Student: The target is a HAD family phosphatase from a Saprospiraceae bacterium: MIRNIIFDFGGVLLDIDMKRTYDILAKQLKQSMTFPDIPDELREVVVAFETGNMSVENFIWNIQNMCPDPKPQGYDVITAWNAMLIGWNTEKFNFLKQLRNHYQTYILSNTNQLHIEWVRRDLLKNHGINDFERTYFDKVYYSFEIGKHKPSPDIYRYVLDDAGLAAEETLFIDDSIVNIQSAANLGIHVYHHDPNKNLIEIFDKNGWFVNGK

The starting design is a 94-residue minibinder: MSSEEEIREFRIKFGGGILPSDFIDMLEKEDLLTEEKKEKLKAAKKLAEKLAKGEEVDEDEKNAAFLKIIKVYNSLSEEEQKRIEDVADEKLSQ

A model of the two together, with the target as the first chain:
């Protein structure tokens, strides 16, 4: 019996387009790249930022140093980095409230300080939603706050232990097959979400997960 | 409100994407700093410039500098605050 649902954020709850960011970064760095095939140096910087091992300021400085002269300004790097963030279907907020009648709900996201600050500002400014994490979820887990990253097994174990969840009672929803396979190997129930499909459709009208077998 | 919460709220207001050095520079360019306020920010500006160059800075010193910047921002009138917020939004919308 599923009692708990852990949601990925980007590509599941938040609409994103990685191409928007990495096309701009390719131009700024004057390097050919297509996500997820990005230069190893850039990947290392992104992972350090997404695991809390690099400050916002150092992240921006590292990106600038990868660029030829004249280097982009800090806000040009931040704008490029945030360009992947598209937005929301607000229908999901009523849906998330309904799910909490039946499930404990969580976010588990590979993310960073800049993206979460953008999200908080956008939800407050454009949707009147303050403190979305506490409003819609029992707890949120961000990689940069935990110091761990999907698909490493230790991030899933951390979440299960911290929240007191049994793997066999927990559903993990993510759009990355690698993240899904890692969670499944720990005995967590999984749903590999297609970002082009409406997430709400895997639940019935009352908010119960029906599994699109 | 804790210092961490205060810094977080300030960062959300400015889209999370303005470096402290850029924010001080924006305040100066908009002529929003008296000589007294410039003096209050002198040490914070030096530290913000070190951060923008990728230098390692003690976390407590970084937070203290940020809180000084926030204190000066909070001392501005509502109209002045709105003006600097609009400038920041314009920079982040490009």
């Amino acid at each position: 019996m599923i009692r708990n649902i852990i949601f990925d954020f980007g590509g599941v709850l938040l609409d994103i387009d990685m191409k928007r960011t990495y096309d701009i970064l390719a131009k700024q760095l004057k390097q050919s790249m297509t996500f997820p095939d990005i230069p190893d140096e850039l990947r290392e910087v992104v992972v350090a930022f997404e695991t809390g091992n690099m400050s916002v300021e150092n992240f921006i400085w590292n990106i600038q140093n990868m660029c030829p002269d004249p280097k982009p300004q800090g806000y040009d790097v931040i704008t490029a980095w945030n360009a992947m963030l598209i937005g929301w279907n607000t229908e999901k907020f009523n849906f998330l409230k309904q799910l909490r009648n039946h499930y404990q709900t969580y976010i588990l996201s590979n993310t960073n300080q800049l993206h979460i600050e953008w999200v908080r500002r956008d939800l407050l400014k454009n949707h009147g939603i303050n403190d979305f994490e506490r409003t819609y979820f029992d707890k949120v887990y961000y990689s940069f706050e935990i110091g761990k990253h999907k698909p490493s097994p230790d991030i899933y174990r951390y979440v299960l232990d911290d929240a007191g969840l049994a793997a066999e009672e927990t559903l993990f929803i993510d759009d990355s097959i690698v993240n899904i396979q890692s969670a499944a190997n720990l005995g967590i129930h999984v749903y590999h979400h297609d970002p082009n499909k409406n997430l709400i459709e895997i639940f019935d009208k009352n908010g119960w997960f029906v599994n699109g077998k | 409100m804790s210092s961490e919460e205060e810094i977080r709220e300030f960062r959300i207001k400015f889209g999370g994407g303005i470096l402290p050095s850029d924010f001080i520079d924006m305040l100066e360019k908009e002529d929003l700093l008296t000589e007294e306020k410039k003096e209050k920010l002198k040490a914070a500006k030096k530290l913000a410039e070190k951060l923008a160059k990728g230098e390692e800075v003690d976390e407590d010193e970084k937070n203290a500098a940020f809180l000084k910047i926030i204190k000066v921002y909070n001392s501005l009138s509502e109209e002045e605050q709105k003006r600097i917020e609009d400038v920041a939004d314009e920079k982040l919308s490009q």

What is the site like?

Tutor: It is mostly helical. The target offers Glu57, Ile60 and Trp61 in one stretch, Tyr75, Ile78 and Thr79 in another, and the charged Glu117, Arg120, Arg121 and Lys125 in a third. All structures and outcomes here are model predictions, with no experimental test behind them. Each mutant is compared with the reference, the best design so far.

Student: What does A52V do to the starting binder?

Tutor: It is expected to hurt. Ala52, in the binder's third helix, only grazes the target's Trp61 and Gln64. Valine packs against Glu57 and Trp61, and its backbone hydrogen-bonds to Asn58, so the added contacts leave the loss unexplained.

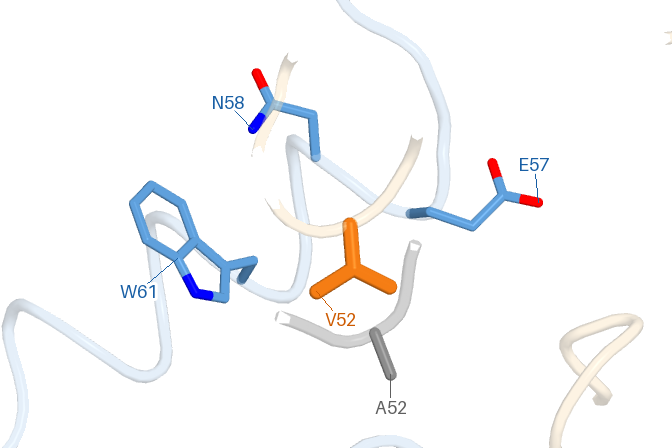
A52V beside the target's Glu57, Asn58 and Trp61, with the old side chain gray, the new one orange and target residues blue. The close-ups each come from a single predicted structure, whose polar contacts are dashed; the description keeps to bonds found in a majority of the models.

Student: And R11L + A52L?

Tutor: That mutant is far less likely to bind, by the model, which cannot place it reliably. Leucine cannot make the salt bridge from Arg11, in the binder's first helix, to the target's Glu117. Position 52 also grows, so neither swap can take the blame alone.

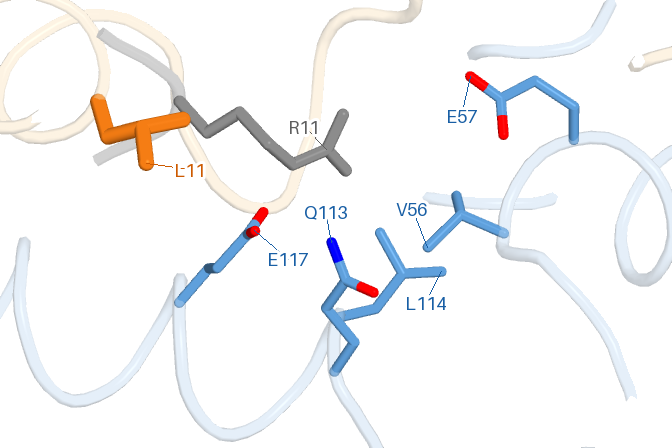
R11L with the target's Val56, Glu57, Gln113, Leu114 and Glu117.

Student: What about K91V?

Tutor: It scores below the reference. Lys91, in the binder's fifth helix, lies against the target's Tyr75, while valine keeps no steady contact. A short, branched side chain probably cannot reach the ring.

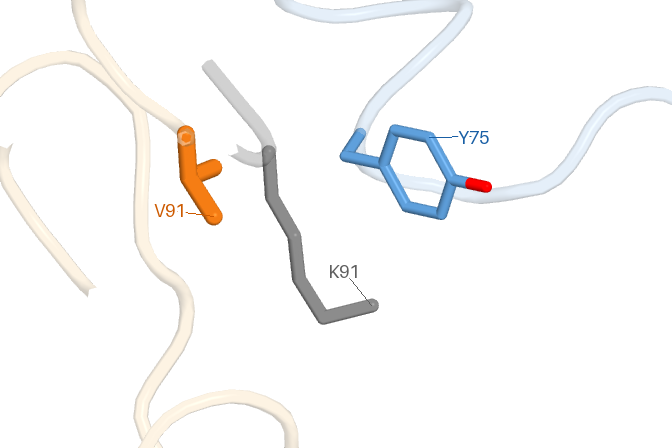
K91V near the target's Tyr75.

Student: How does G17F fare?

Tutor: It is computed to be about neutral. Gly17 sits in a binder loop, brushing the target's Tyr75, Ile78 and Leu114. Phenylalanine packs on Tyr75, but the binder's Ile12 loses Arg120. There seems to be room for a ring, without net benefit.

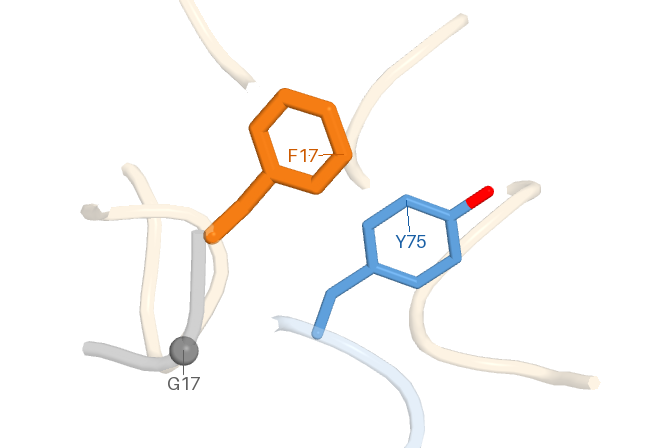
G17F by the target's Tyr75, with the old binder laid onto the new pose.

Student: What happens with I12N?

Tutor: It is predicted to destabilize the complex. Ile12, in the binder's first helix, rests on the target's Arg120 and Arg121; asparagine keeps only Arg120. Arginine has a nonpolar stem, which isoleucine probably covers better than a polar amide does.

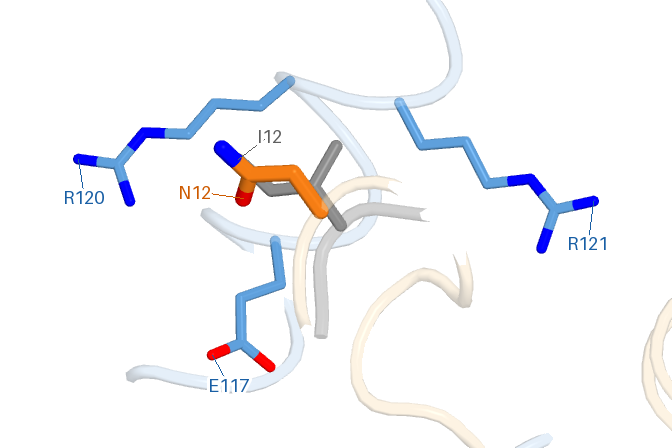
I12N with the target's Glu117, Arg120 and Arg121.

Student: And G17D?

Tutor: It is expected to hurt badly, and no trustworthy pose emerges. Since phenylalanine fits here, size is an unlikely cause. More plausibly, a negative charge is costly beside the target's nonpolar Ile78 and Leu114.

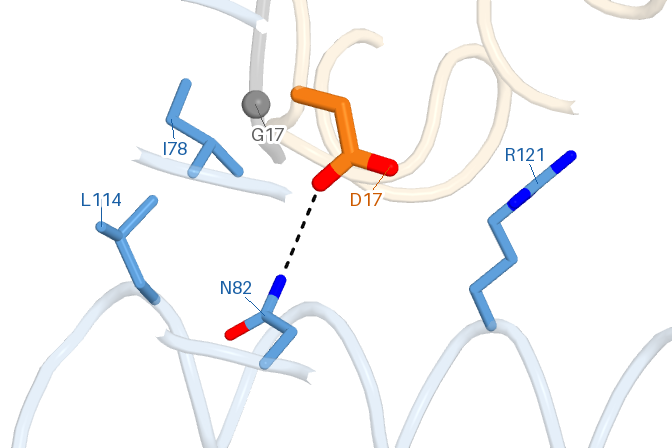
G17D with the target's Ile78, Asn82, Leu114 and Arg121.

Student: What does Q94S do?

Tutor: It scores about level with the reference. At the binder's C-terminal tip, glutamine and serine alike only skim the target's Thr79, so little seems to depend on this side chain.

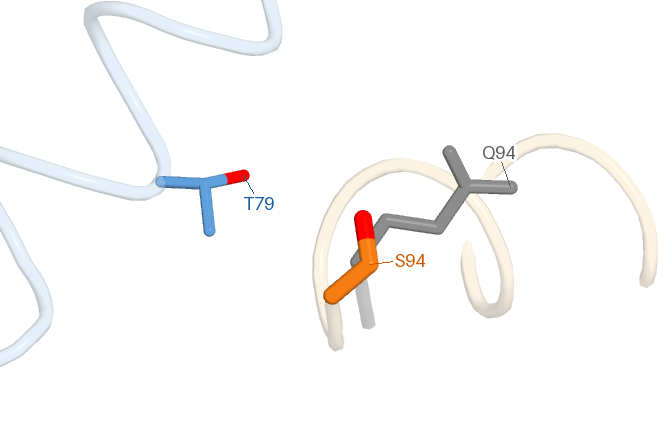
Q94S near the target's Thr79.

Student: How about K13H?

Tutor: It is computed to be favorable and becomes the reference. Lys13, in the binder's first helix, hydrogen-bonds through its backbone to the target's Arg121, while histidine makes only slight contact in this prediction. Contacts don't explain the gain, but removing a positive charge near Arg121 may ease repulsion.

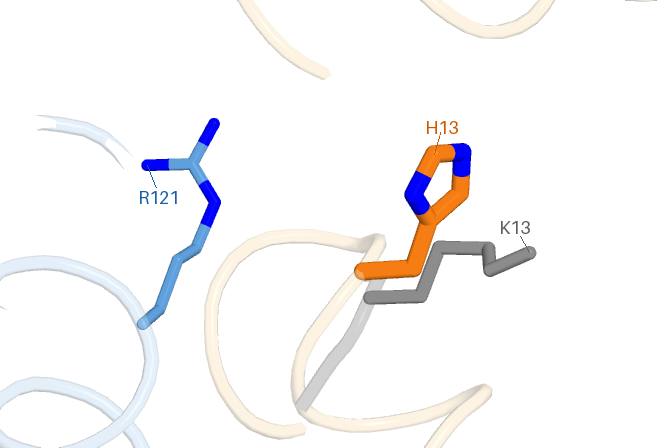
K13H beside the target's Arg121.

Student: What does A88V do on that background?

Tutor: It is expected to help, so the reference now carries K13H + A88V. Neither alanine nor valine at this spot in the fifth helix touches the target steadily. The binder's Met26 does gain packing on the target's Tyr75, suggesting an indirect effect on how the helices sit.

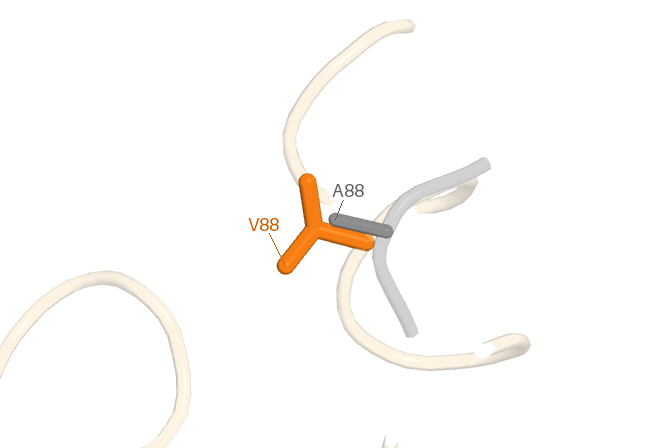
A88V, with no target residue close enough to be drawn.

Student: And R11L by itself?

Tutor: The mutant scores below the reference. The binder's Arg11 both packs and pairs its charge with the target's Glu117, which leucine hardly reaches. The salt bridge from the binder's Lys62 to the target's Glu57 also goes. Arginine's length and charge probably help hold the arrangement together.

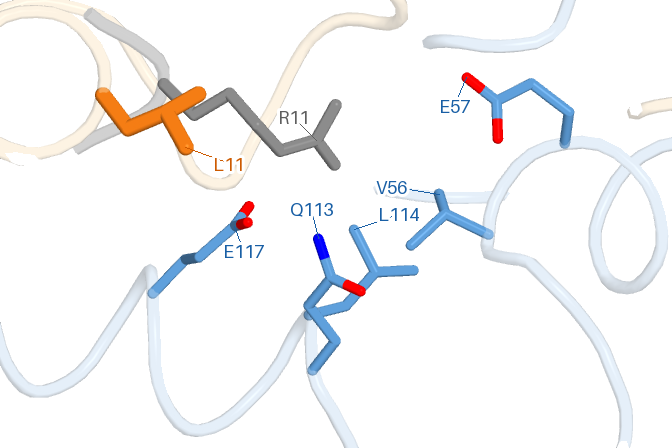
R11L with the target's Val56, Glu57, Gln113, Leu114 and Glu117.

Student: What about H13K + L92F?

Tutor: Together they are predicted to destabilize the complex strongly. In the current reference, the backbone of the binder's His13 hydrogen-bonds to the target's Arg121; lysine only grazes it. Leu92, in the fifth helix, packs on the target's Tyr75 and Ile78, while phenylalanine keeps just Tyr75. Undoing K13H likely contributes, but L92F's share is unknown.

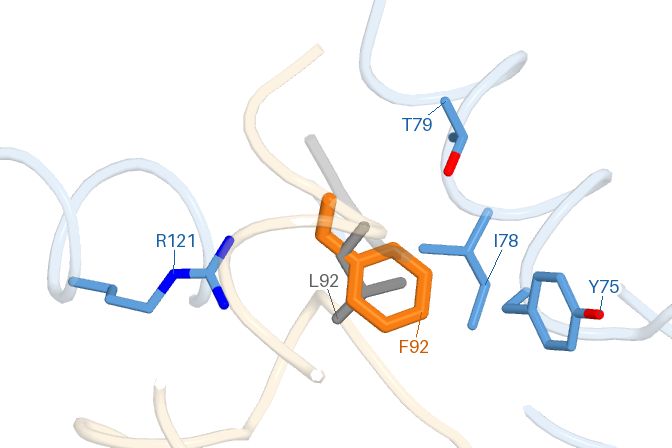
L92F with the target's Tyr75, Ile78, Thr79 and Arg121.

Student: How does D22F turn out?

Tutor: It is computed to be very unfavorable. Asp22, in the binder's second helix, packs on the target's Tyr75 and hydrogen-bonds to its backbone. Phenylalanine cannot form that bond and settles against Ile60, Gly74 and Ile78 instead. The binder's links from Lys53 to Trp61 and Lys62 to Glu57 vanish too. Nonpolar packing seems a poor substitute for this polar fit.

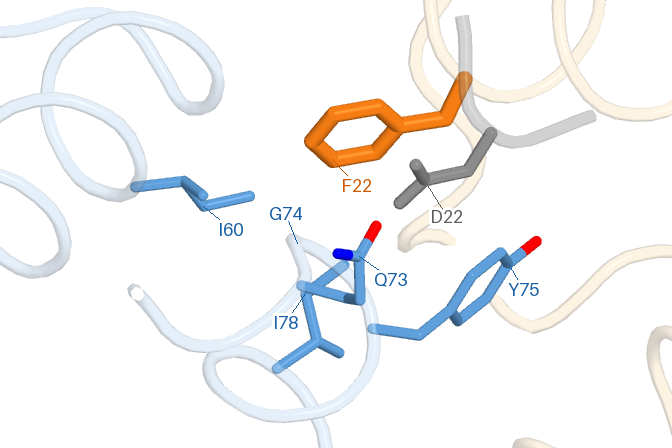
D22F with the target's Ile60, Gln73, Gly74, Tyr75 and Ile78.

Student: And R11K + K91Y?

Tutor: That mutant scores far below the reference. The binder's Lys11 preserves the salt bridge to the target's Glu117. Tyr91 still packs on the target's Tyr75, but lacks the backbone hydrogen bond to Thr79 that Lys91 makes in this reference. The binder's Asp22 and Met26 also lose contacts with Tyr75. Either swap could be responsible.

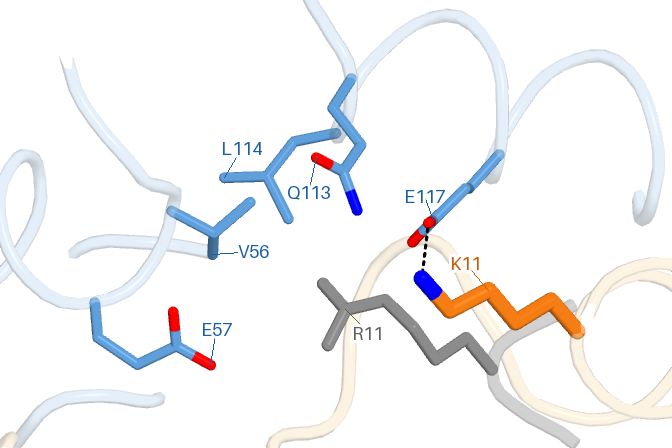
R11K with the target's Val56, Glu57, Gln113, Leu114 and Glu117.

Student: What does K91R do?

Tutor: It makes the binder much less likely to bind, by the model. Arginine keeps the charge, packs on the target's Tyr75 and hydrogen-bonds to it, but the backbone bond to Thr79 is gone. Alongside the valine and tyrosine mutants, this suggests lysine's long, slim shape matters, though contacts hardly explain so large a drop.

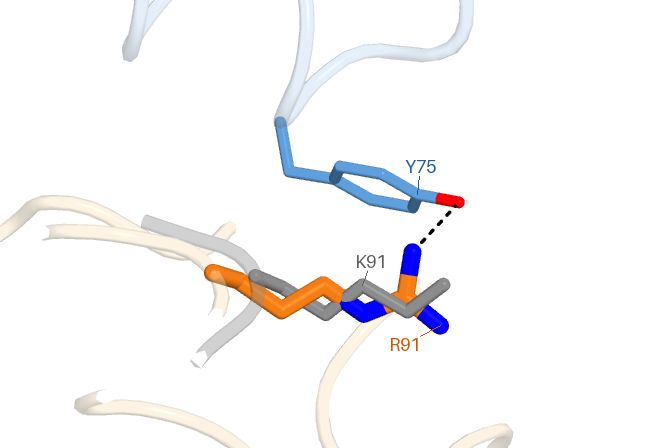
K91R beside the target's Tyr75.

Student: And K53R?

Tutor: It is expected to make little difference. Position 53, in the binder's third helix, hydrogen-bonds to the target's Trp61 through its backbone, which arginine does equally well. The binder's Asp22 loses its bond to Tyr75 here, so that bond alone may not be decisive.

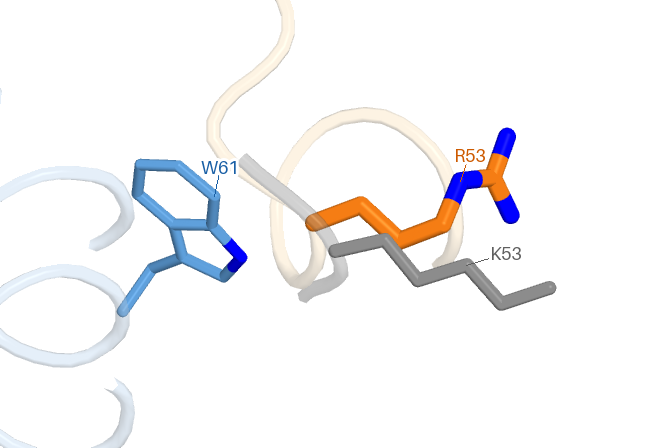
K53R beside the target's Trp61.

Student: What about M26F + F66Y?

Tutor: The pair is predicted to stabilize the complex, and both swaps join the reference. In the binder's second helix, Phe26 packs on the target's Tyr75 as methionine does, perhaps with a better ring-to-ring fit. In the fourth helix, Tyr66 just reaches the target's Glu57, where phenylalanine has no steady contact. The credit cannot be divided.

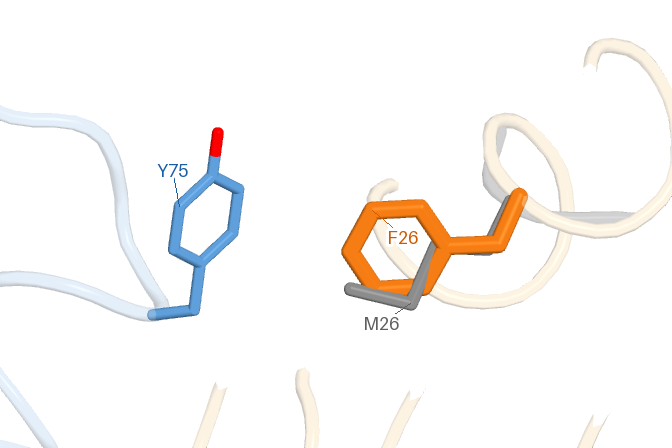
M26F beside the target's Tyr75.

Student: How does D22V compare?

Tutor: It is expected to hurt. Valine gives up the hydrogen bond and packing of the binder's Asp22, only brushing the target's Tyr75 and Ile78. The pose shifts, and the binder's Arg11 and Ile12 lose packing on Glu117 and Arg121, respectively. As with phenylalanine, a nonpolar residue here seems to unsettle distant contacts.

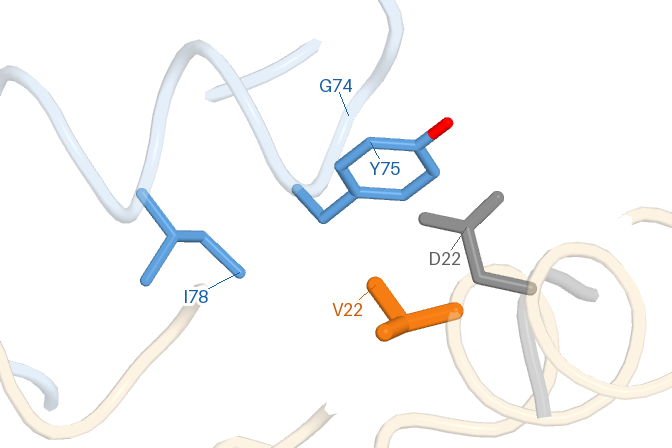
D22V with the target's Gly74, Tyr75 and Ile78.

Student: And R11Y + K53Y?

Tutor: That combination is computed to be highly unfavorable. The binder's Tyr11 scarcely meets the target's Glu117, and Tyr53 trades the backbone bond to Trp61 for packing. The binder's Lys62 and Asp89 lose their salt bridges too. Losing the charge at 11 fits the R11L result, but the swaps are not separated.

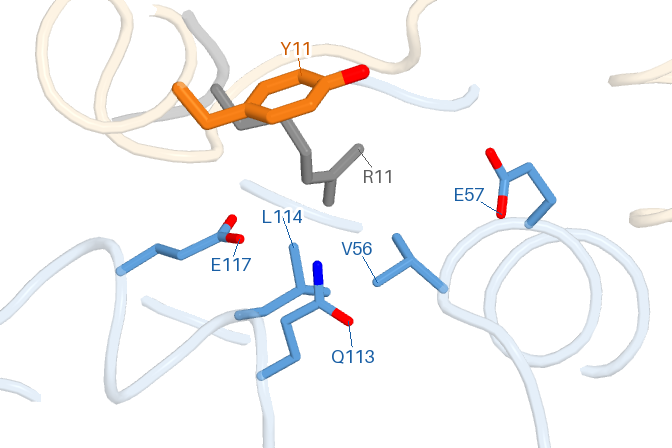
R11Y with the target's Val56, Glu57, Gln113, Leu114 and Glu117.

Student: Which design comes out best overall?

Tutor: The one carrying K13H + M26F + F66Y + A88V. It scores far above the start and has a confidently predicted interface.

Its sequence is: MSSEEEIREFRIHFGGGILPSDFIDFLEKEDLLTEEKKEKLKAAKKLAEKLAKGEEVDEDEKNAAYLKIIKVYNSLSEEEQKRIEDVVDEKLSQ

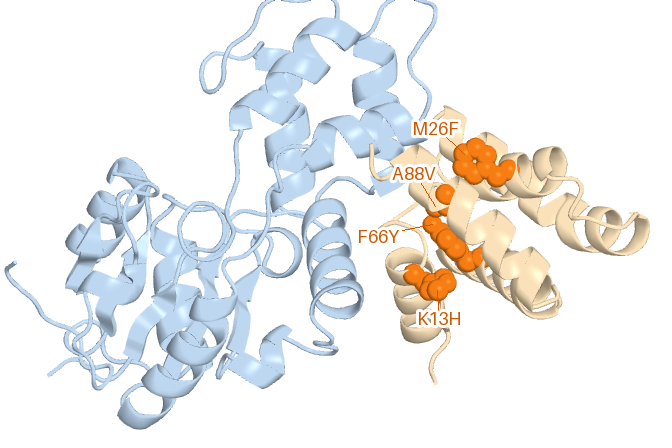
The final complex, with the target pale blue, the binder pale orange and side chains that differ from the start as orange spheres.

Student: So what does this target want from a binder?

Tutor: The predictions favor surrounding the target's Tyr75 with the binder's Asp22, Phe26, Lys91 and Leu92. Position 22 does best with its small polar side chain, and 91 with lysine specifically. At the charged stretch, they favor Arg11 pairing with Glu117, nonpolar Ile12 on the arginine stems, and histidine over lysine at 13, while Asp89 bridges to Arg121 and Lys125.

Around the target's Glu57, the favored design keeps the binder's Leu19 and Leu51 for packing, Lys62 for a salt bridge, and the backbone of 53 bonded to Trp61. Val88 is expected to help indirectly, while Phe26 and Tyr66 are supported only as a pair.

The model argues against aspartate at binder position 17, asparagine at 12, nonpolar residues at 22, uncharged ones at 11 and enlarging Ala52. Added bulk or a conserved charge is no guarantee: several such swaps make new contacts yet score below the reference.